Designing a minibinder against Immunity protein 22

How does a small helical protein settle onto a surface crowded with negative charge? On Immunity protein 22 from Pseudomonadales, the site consists of strands bearing tyrosines and other largely nonpolar side chains, bordered by loops rich in aspartate and glutamate. Carboxylates and exposed backbone groups interact well with water, and a binder that covers them has to compensate for the water it displaces.

Target sequence: MPHPRQETLNHPDALDCTVYRPDEQDPDAEEQDLGDAKVLITGAFETPLDWDAHQREDYFGEEDPTHFVTAHIECLAKPATKAFFMAESGDYVAVQASLDEVVMYYVYDHEETDHGRHYVLIRDDEEL

Starting binder, 64 residues in three helices: SKRLRRYFRGLKLQLRILIKMYPPKQRKQLQKLRDELIAKYKAGELTMEDIKRIAKERNAIVAQ

The predicted pose of the binder on its target:
């Protein structure tokens, strides 16, 4: 069954977040605030079973594979409105973990599936 | 590098968000860290060691 947008928005484990999009040409430019969203982290990212070591190395590069998670992300704005957006690779997801704590994720990849768009995120701020 | 740029952007953004959340004393300290981060990056001098140090200093500021 598809994972409908409302299941993410209403999920008890979904976290409040804001999605930001960087300017790819000017790293000094302030990231664009796309708007508020819900992020539902679904688990550790597991590579396809048919990947060989070269495919895994190409995918992860210098990144630590244990920092990768899968997620659903749904903005609070309704589809077919001006404020609606979909998170994309290169975006940052700022999760409001508490009143005074923000946990940063980076959108590494995404794919369209039978169950909607699935994201691969890196947890960016762990033990920096 | 691509990885360094990702960490730079993430930390720069996180500091911007935190500055809005904290009172004037911590805000000033966080702004100083953010200014240092940006200045080092623009000068081509930022390293992953700098990223780790700045993140550690951020944690100390917000733990106050």
């Amino acid at each position: 069954m598809p994972h409908p947008r409302q299941e993410t928005l209403n999920h008890p484990d979904a976290l409040d977040c804001t999605v930001y999009r960087p300017d790819e040409q000017d790293p000094d430019a302030e990231e664009q605030d796309l708007g508020d969203a819900k992020v539902l982290i679904t688990g550790a990212f597991e590579t396809p079973l048919d990947w060989d070591a070269h495919q895994r190395e190409d995918y992860f590069g210098e990144e630590d594979p244990t920092h990768f998670v899968t997620a659903h992300i749904e903005c609070l704005a309704k589809p077919a409105t001006k404020a609606f957006f979909m998170a994309e690779s290169g975006d940052y997801v700022a999760v409001q973990a508490s009143l005074d704590e923000v946990v940063m994720y980076y959108v590494y990849d995404h794919e369209e599936t039978d169950h909607g768009r699935h994201y691969v995120l890196i947890r960016d701020d762990e033990e920096l | 590098s691509k990885r360094l740029r990702r960490y730079f952007r993430g930390l720069k953004l996180q500091l911007r968000i935190l500055i809005k959340m904290y009172p004037p004393k911590q805000r000033k300290q966080l702004q100083k860290l953010r200014d240092e981060l940006i200045a080092k990056y623009k000068a081509g001098e930022l390293t992953m060691e700098d990223i780790k140090r700045i993140a550690k200093e951020r944690n100390a500021i917000v733990a106050q």

Every structure and outcome here is computed, not measured, and each effect comes from comparing predicted interfaces. Each mutant is made from the best design so far, called the reference, and judged against it. Residues belong to the binder unless identified as the target's.

The first mutant combines R16I, M21Q and I51Y, and the prediction is a setback. In helix 1, R16 forms a salt bridge with target E30 and a hydrogen bond to the backbone of target E31, and isoleucine can supply neither. Q21 trades methionine's packing against target D100 and V102 for a hydrogen bond to target Q96. In helix 3, Y51 newly reaches target D124 and L128, apparently without making up the losses.

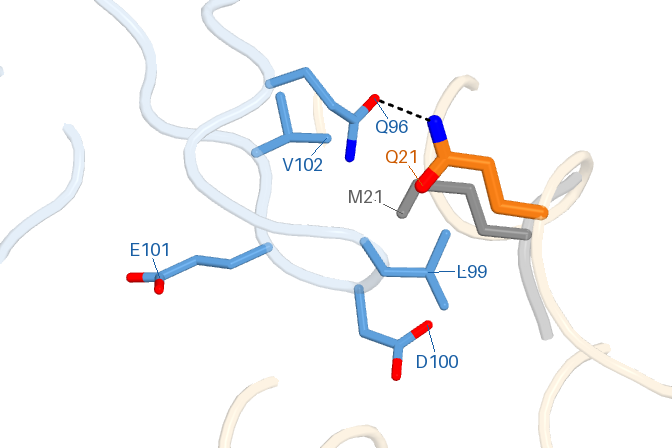
M21Q beside target Q96, D100 and V102, with the old side chain gray, the new one orange and target residues blue. These views use one predicted model apiece and draw its polar contacts as dashes; the discussion ignores those that don't recur across predictions.

For L13H with R34L, predicted binding shows a large loss relative to the reference. L13, in helix 1, nestles among target Y20, E31, Y92 and M104, while R34, in helix 2, pairs with target E30. The mutant cannot be placed reliably on the target. A polar histidine may suit that mostly nonpolar patch poorly, though the missing charge could also matter.

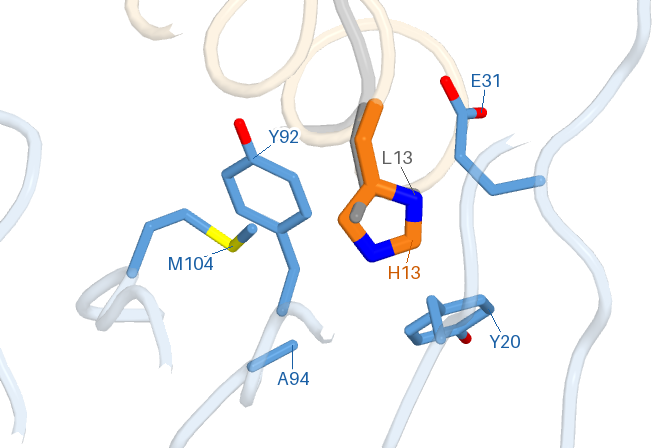
L13H among target Y20, E31, Y92 and M104.

When R6Y, Y22H and P24A are modelled, the complex is greatly destabilized. R6, in helix 1, bridges target E63 and D124 and lies against target Y92, Y106 and I122. The loop residue Y22 hydrogen-bonds to the backbone of target D100, and P24 has no lasting contact. No dependable arrangement emerges for the mutant, plausibly because an uncharged tyrosine cannot replace arginine between the acids.

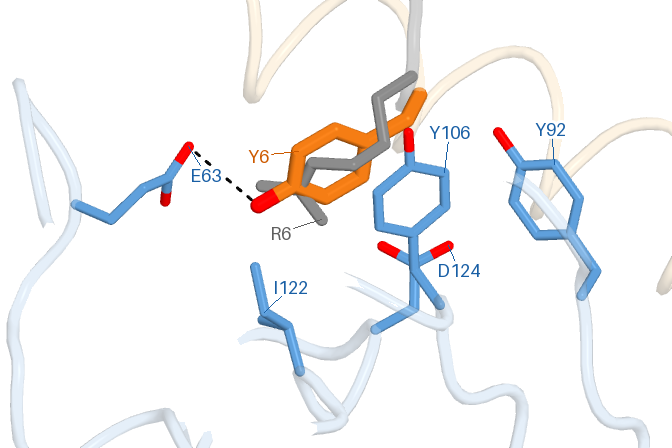
R6Y with target E63, Y92, Y106, I122 and D124.

The mutant carrying R9Q and A55R, modelled with the target, is seemingly a stronger binder. In helix 1, Q9 stays against target P22 and Y92 but gives up arginine's links to target D23, E24 and P27. In helix 3, where alanine made no lasting contact, R55 rests on target D125 and hydrogen-bonds to the backbone of target D124 and E126. Meanwhile R5 takes over the salt bridge to target E24. The added reach of helix 3 is a likely benefit, although neither mutation is tested alone. Both pass into the new reference.

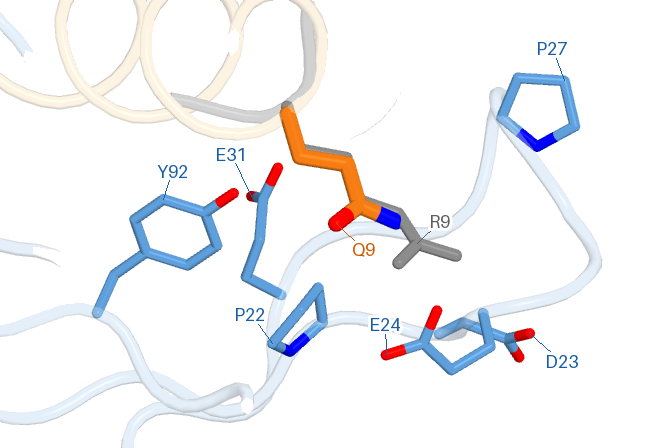
R9Q near target P22, D23, E24, P27 and Y92.

By the computation, R6Y with K12I appears to compromise binding severely. The salt bridges of R6 are again removed, along with a helix 1 lysine that pairs with target E31 and hydrogen-bonds to the backbone of target P27 and A29. The binder's placement becomes uncertain. R6Y is common to both such collapses involving position 6, which casts suspicion on it without clearing K12I.

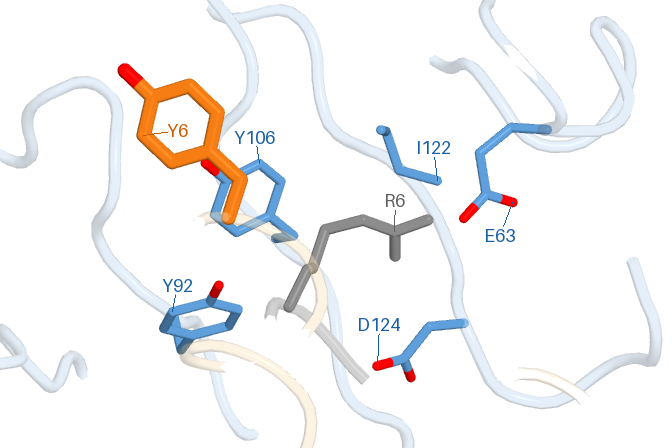
R6Y alongside target E63, Y106 and D124.

The predicted verdict on R3L, R16I and R55S is a setback. Near the start of helix 1, L3 still touches target E63 but cannot form a salt bridge. I16 only grazes target E31, and S55 loses the backbone hydrogen bonds to target D124 and E126. Removing so much positive charge from an acidic interface probably explains the result.

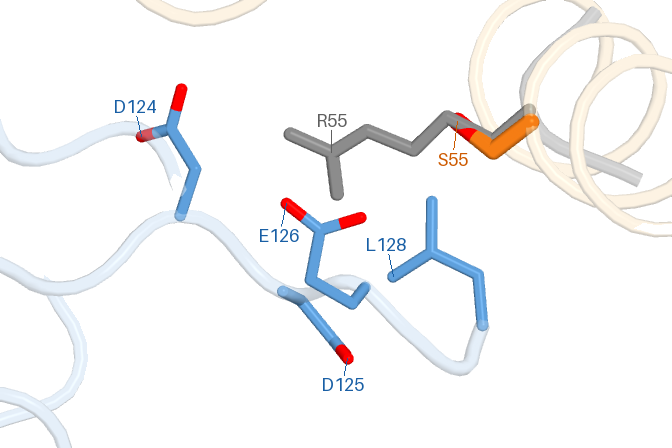
R55S near target D124, D125, E126 and L128.

With R5Q, Y7A and Y22F, predicted binding shows a gain over the reference. In helix 1, Q5 loses the salt bridge to target E24, and A7 gives up most of tyrosine's contact with target D124 and L128. F22 stays against target D100 but lacks the hydroxyl for a hydrogen bond. These local losses do not explain the gain. It may come from adjustments elsewhere, as S1 now hydrogen-bonds to target E62 and R58 pairs with target D125. This mutant becomes the reference.

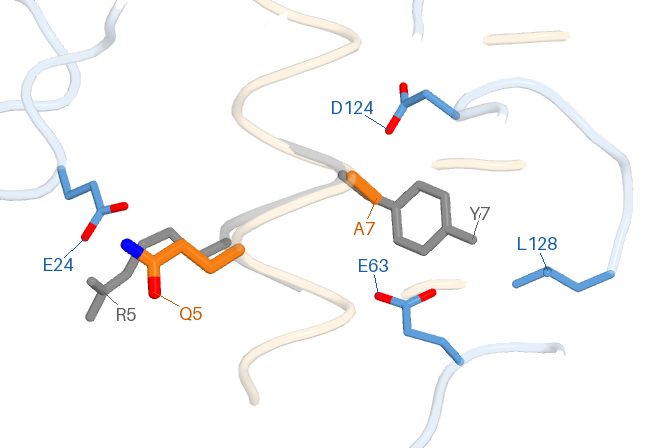
Y7A and R5Q with target E24, E63, D124 and L128.

When Q5E and Q9R are modelled, the complex is essentially unaffected. Position 5 remains at the fringe, brushing target Y92. The restored R9 keeps contact with that tyrosine, adds target P22 and hydrogen-bonds to the backbone of target E24. Position 9 may accept either residue, or a benefit there may be offset by adding glutamate near an acidic surface. The reference stays unchanged.

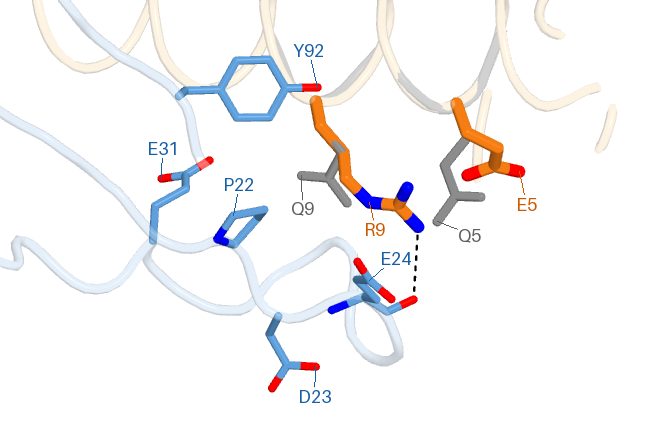
Q9R and Q5E near target P22, E24 and Y92.

The Q9L and L13M mutant is seemingly a weaker binder in the model. Both side chains keep their predecessors' neighbours and also reach target P22, while S1 loses its hydrogen bond to target E62. The contacts offer little explanation, and show that touching more of the target need not improve a design.

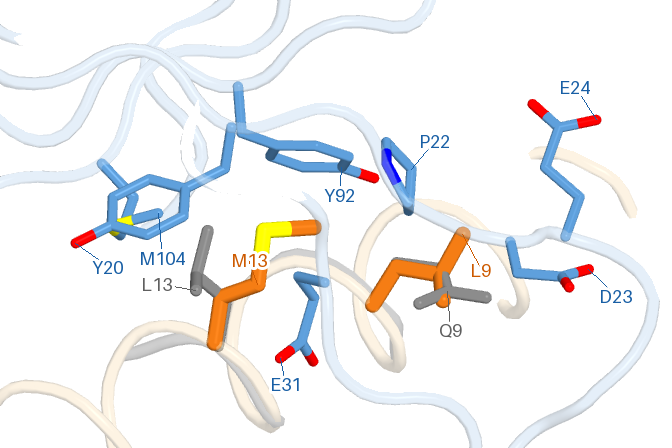
L13M and Q9L among target Y20, P22, E31, Y92 and M104.

According to the prediction, Q5R, L15F and R55K together appear to compromise binding badly. Neither R5 nor F15, both in helix 1, holds a contact with the target. R55 in the current reference forms salt bridges with target D124 and D125, whereas K55 keeps the former and meets the latter through its backbone. Lysine's amine may be less able than arginine's broad guanidinium group to span neighbouring acids. Contacts at S1 and R6 also change, so the cause is uncertain.

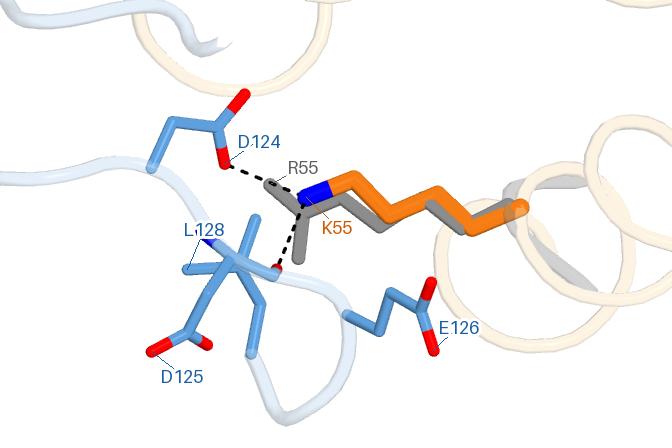
R55K beside target D124, D125, E126 and L128.

For F8I with Q14V, computed binding falls far below the reference. Both sit in helix 1. The ring of F8 lies against target P27, a contact isoleucine loses. V14 still touches target M104 but cannot reproduce glutamine's hydrogen bond to the backbone of target V102. Both replacements also branch at the beta carbon, which tends to be less favorable in a helix and may add to the cost.

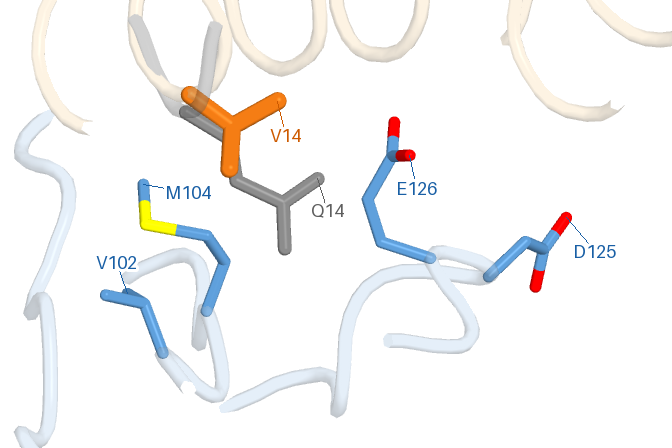
Q14V near target V102 and M104.

Modelling K12L, L13I and L18Q gives a destabilized complex. L12 loses lysine's salt bridge to target E31 and its hydrogen bond to the backbone of target A29. I13 retains leucine's neighbours, and Q18, further along helix 1, gains a hydrogen bond to the backbone of target D100. The missing lysine is the most visible cost, though isoleucine's different shape could contribute.

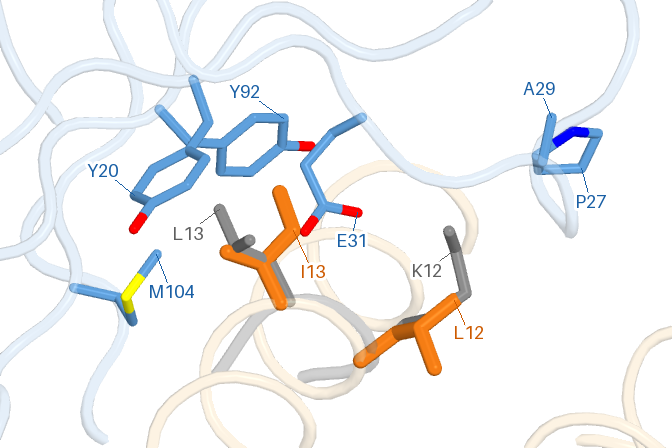
L13I and K12L with target Y20, P27, A29, E31, Y92 and M104.

The mutant with R3L, L13F and R16F is predicted to be a much weaker binder. L3 loses touch with target E63. F13 occupies leucine's patch and extends to target A94, but F16 merely skims target E30 and E31, without arginine's salt bridge or hydrogen bond. Extra nonpolar bulk seems a poor exchange for those polar links.

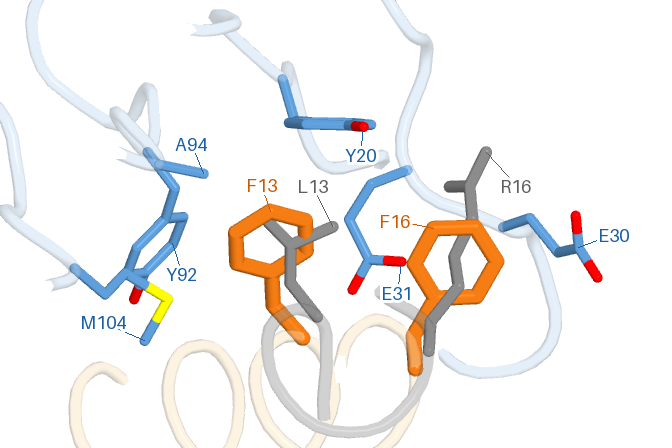
L13F and R16F among target Y20, E30, E31, Y92, A94 and M104.

In the model, L13S, R16N and K52L appear to weaken binding sharply. S13 and N16 both hydrogen-bond to target E31, but the small serine abandons target Y20, Y92 and M104, and asparagine offers no charge. In helix 3, L52 has only a glancing contact with target L128, where lysine rested. The new hydrogen bonds probably cannot repay the lost burial and charge pairing.

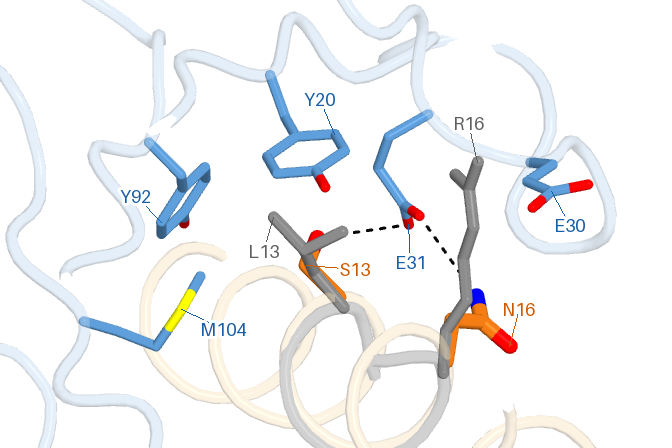
L13S and R16N with target Y20, E30, E31, Y92 and M104.

For R3F, M21F and R58E, the computed result is a setback. F3 keeps contact with target E62 and E63, while F21 leaves target D100 and V102 for target Q96. In helix 3, E58 loses arginine's salt bridge with target D125, and its reversed charge may be repelled by that acidic loop.

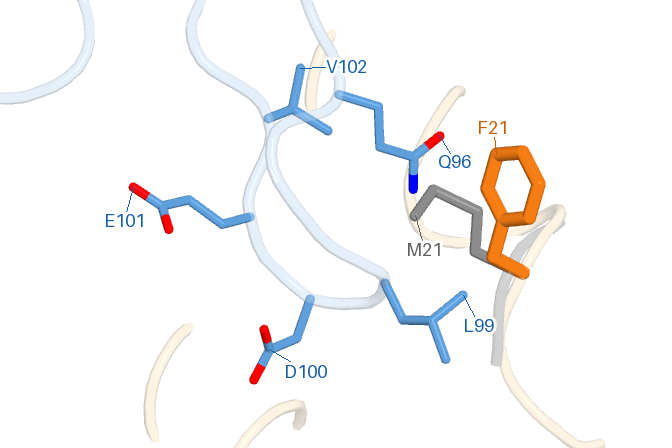
M21F near target Q96, D100 and V102.

With I38D and R55K, predicted binding shows a large loss against the reference. I38, in helix 2, lightly touches target P27 and D28, whereas aspartate makes no lasting contact and may be repelled there. K55 loses arginine's hold on target D124 and D125. The whole binder shifts, and R6, F8 and K12 lose contacts too, so the disturbance extends well beyond the mutated positions.

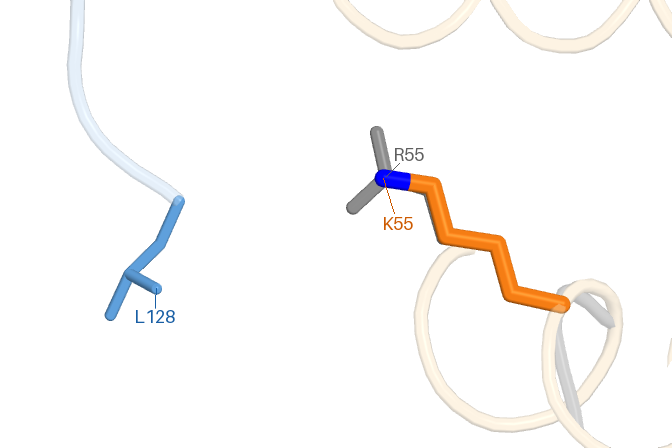
R55K near target L128, with the old binder laid onto the new pose.

The best design overall is the seventh mutant, which carries R5Q, Y7A, R9Q, Y22F and A55R relative to the start. It is predicted to bind far better than the starting design, and its interface is modelled with confidence.

Final sequence: SKRLQRAFQGLKLQLRILIKMFPPKQRKQLQKLRDELIAKYKAGELTMEDIKRIRKERNAIVAQ

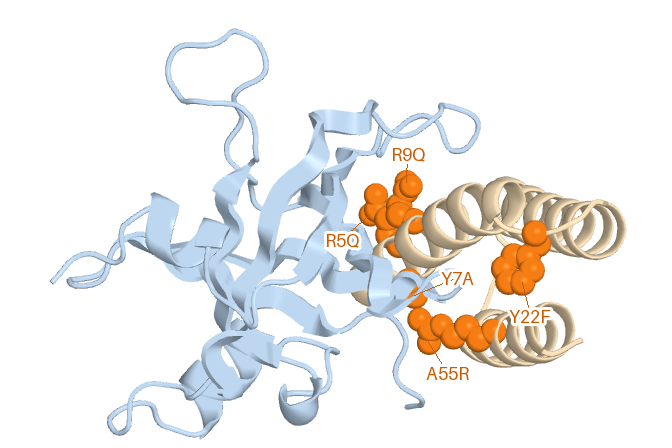
The whole final complex, with the target pale blue, the binder pale orange and side chains that differ from the start as orange spheres.

The predictions favor a binder with a compact nonpolar centre and positive side chains reaching into the acidic loops. Because mutations always come in groups here, each position's preference is an inference. At the centre, leucine suits position 13, against target Y20, Y92 and M104, with I17 and M21 extending the contact toward target V102 and Q14 bonding to that residue's backbone. Around it, the favored arrangement has R6 between target E63 and D124, K12 and R16 at target E31, the ring of F8 on target P27, and R55 and R58 along the loop holding target D124 and D125.

Positions 5, 7, 9 and 22 seem more forgiving. The predictions argue against making position 13 polar or reshaping it, removing the positive charge at 6, 12 or 16, replacing R55 even with lysine, and placing acids at 38 or 58, next to the target's own.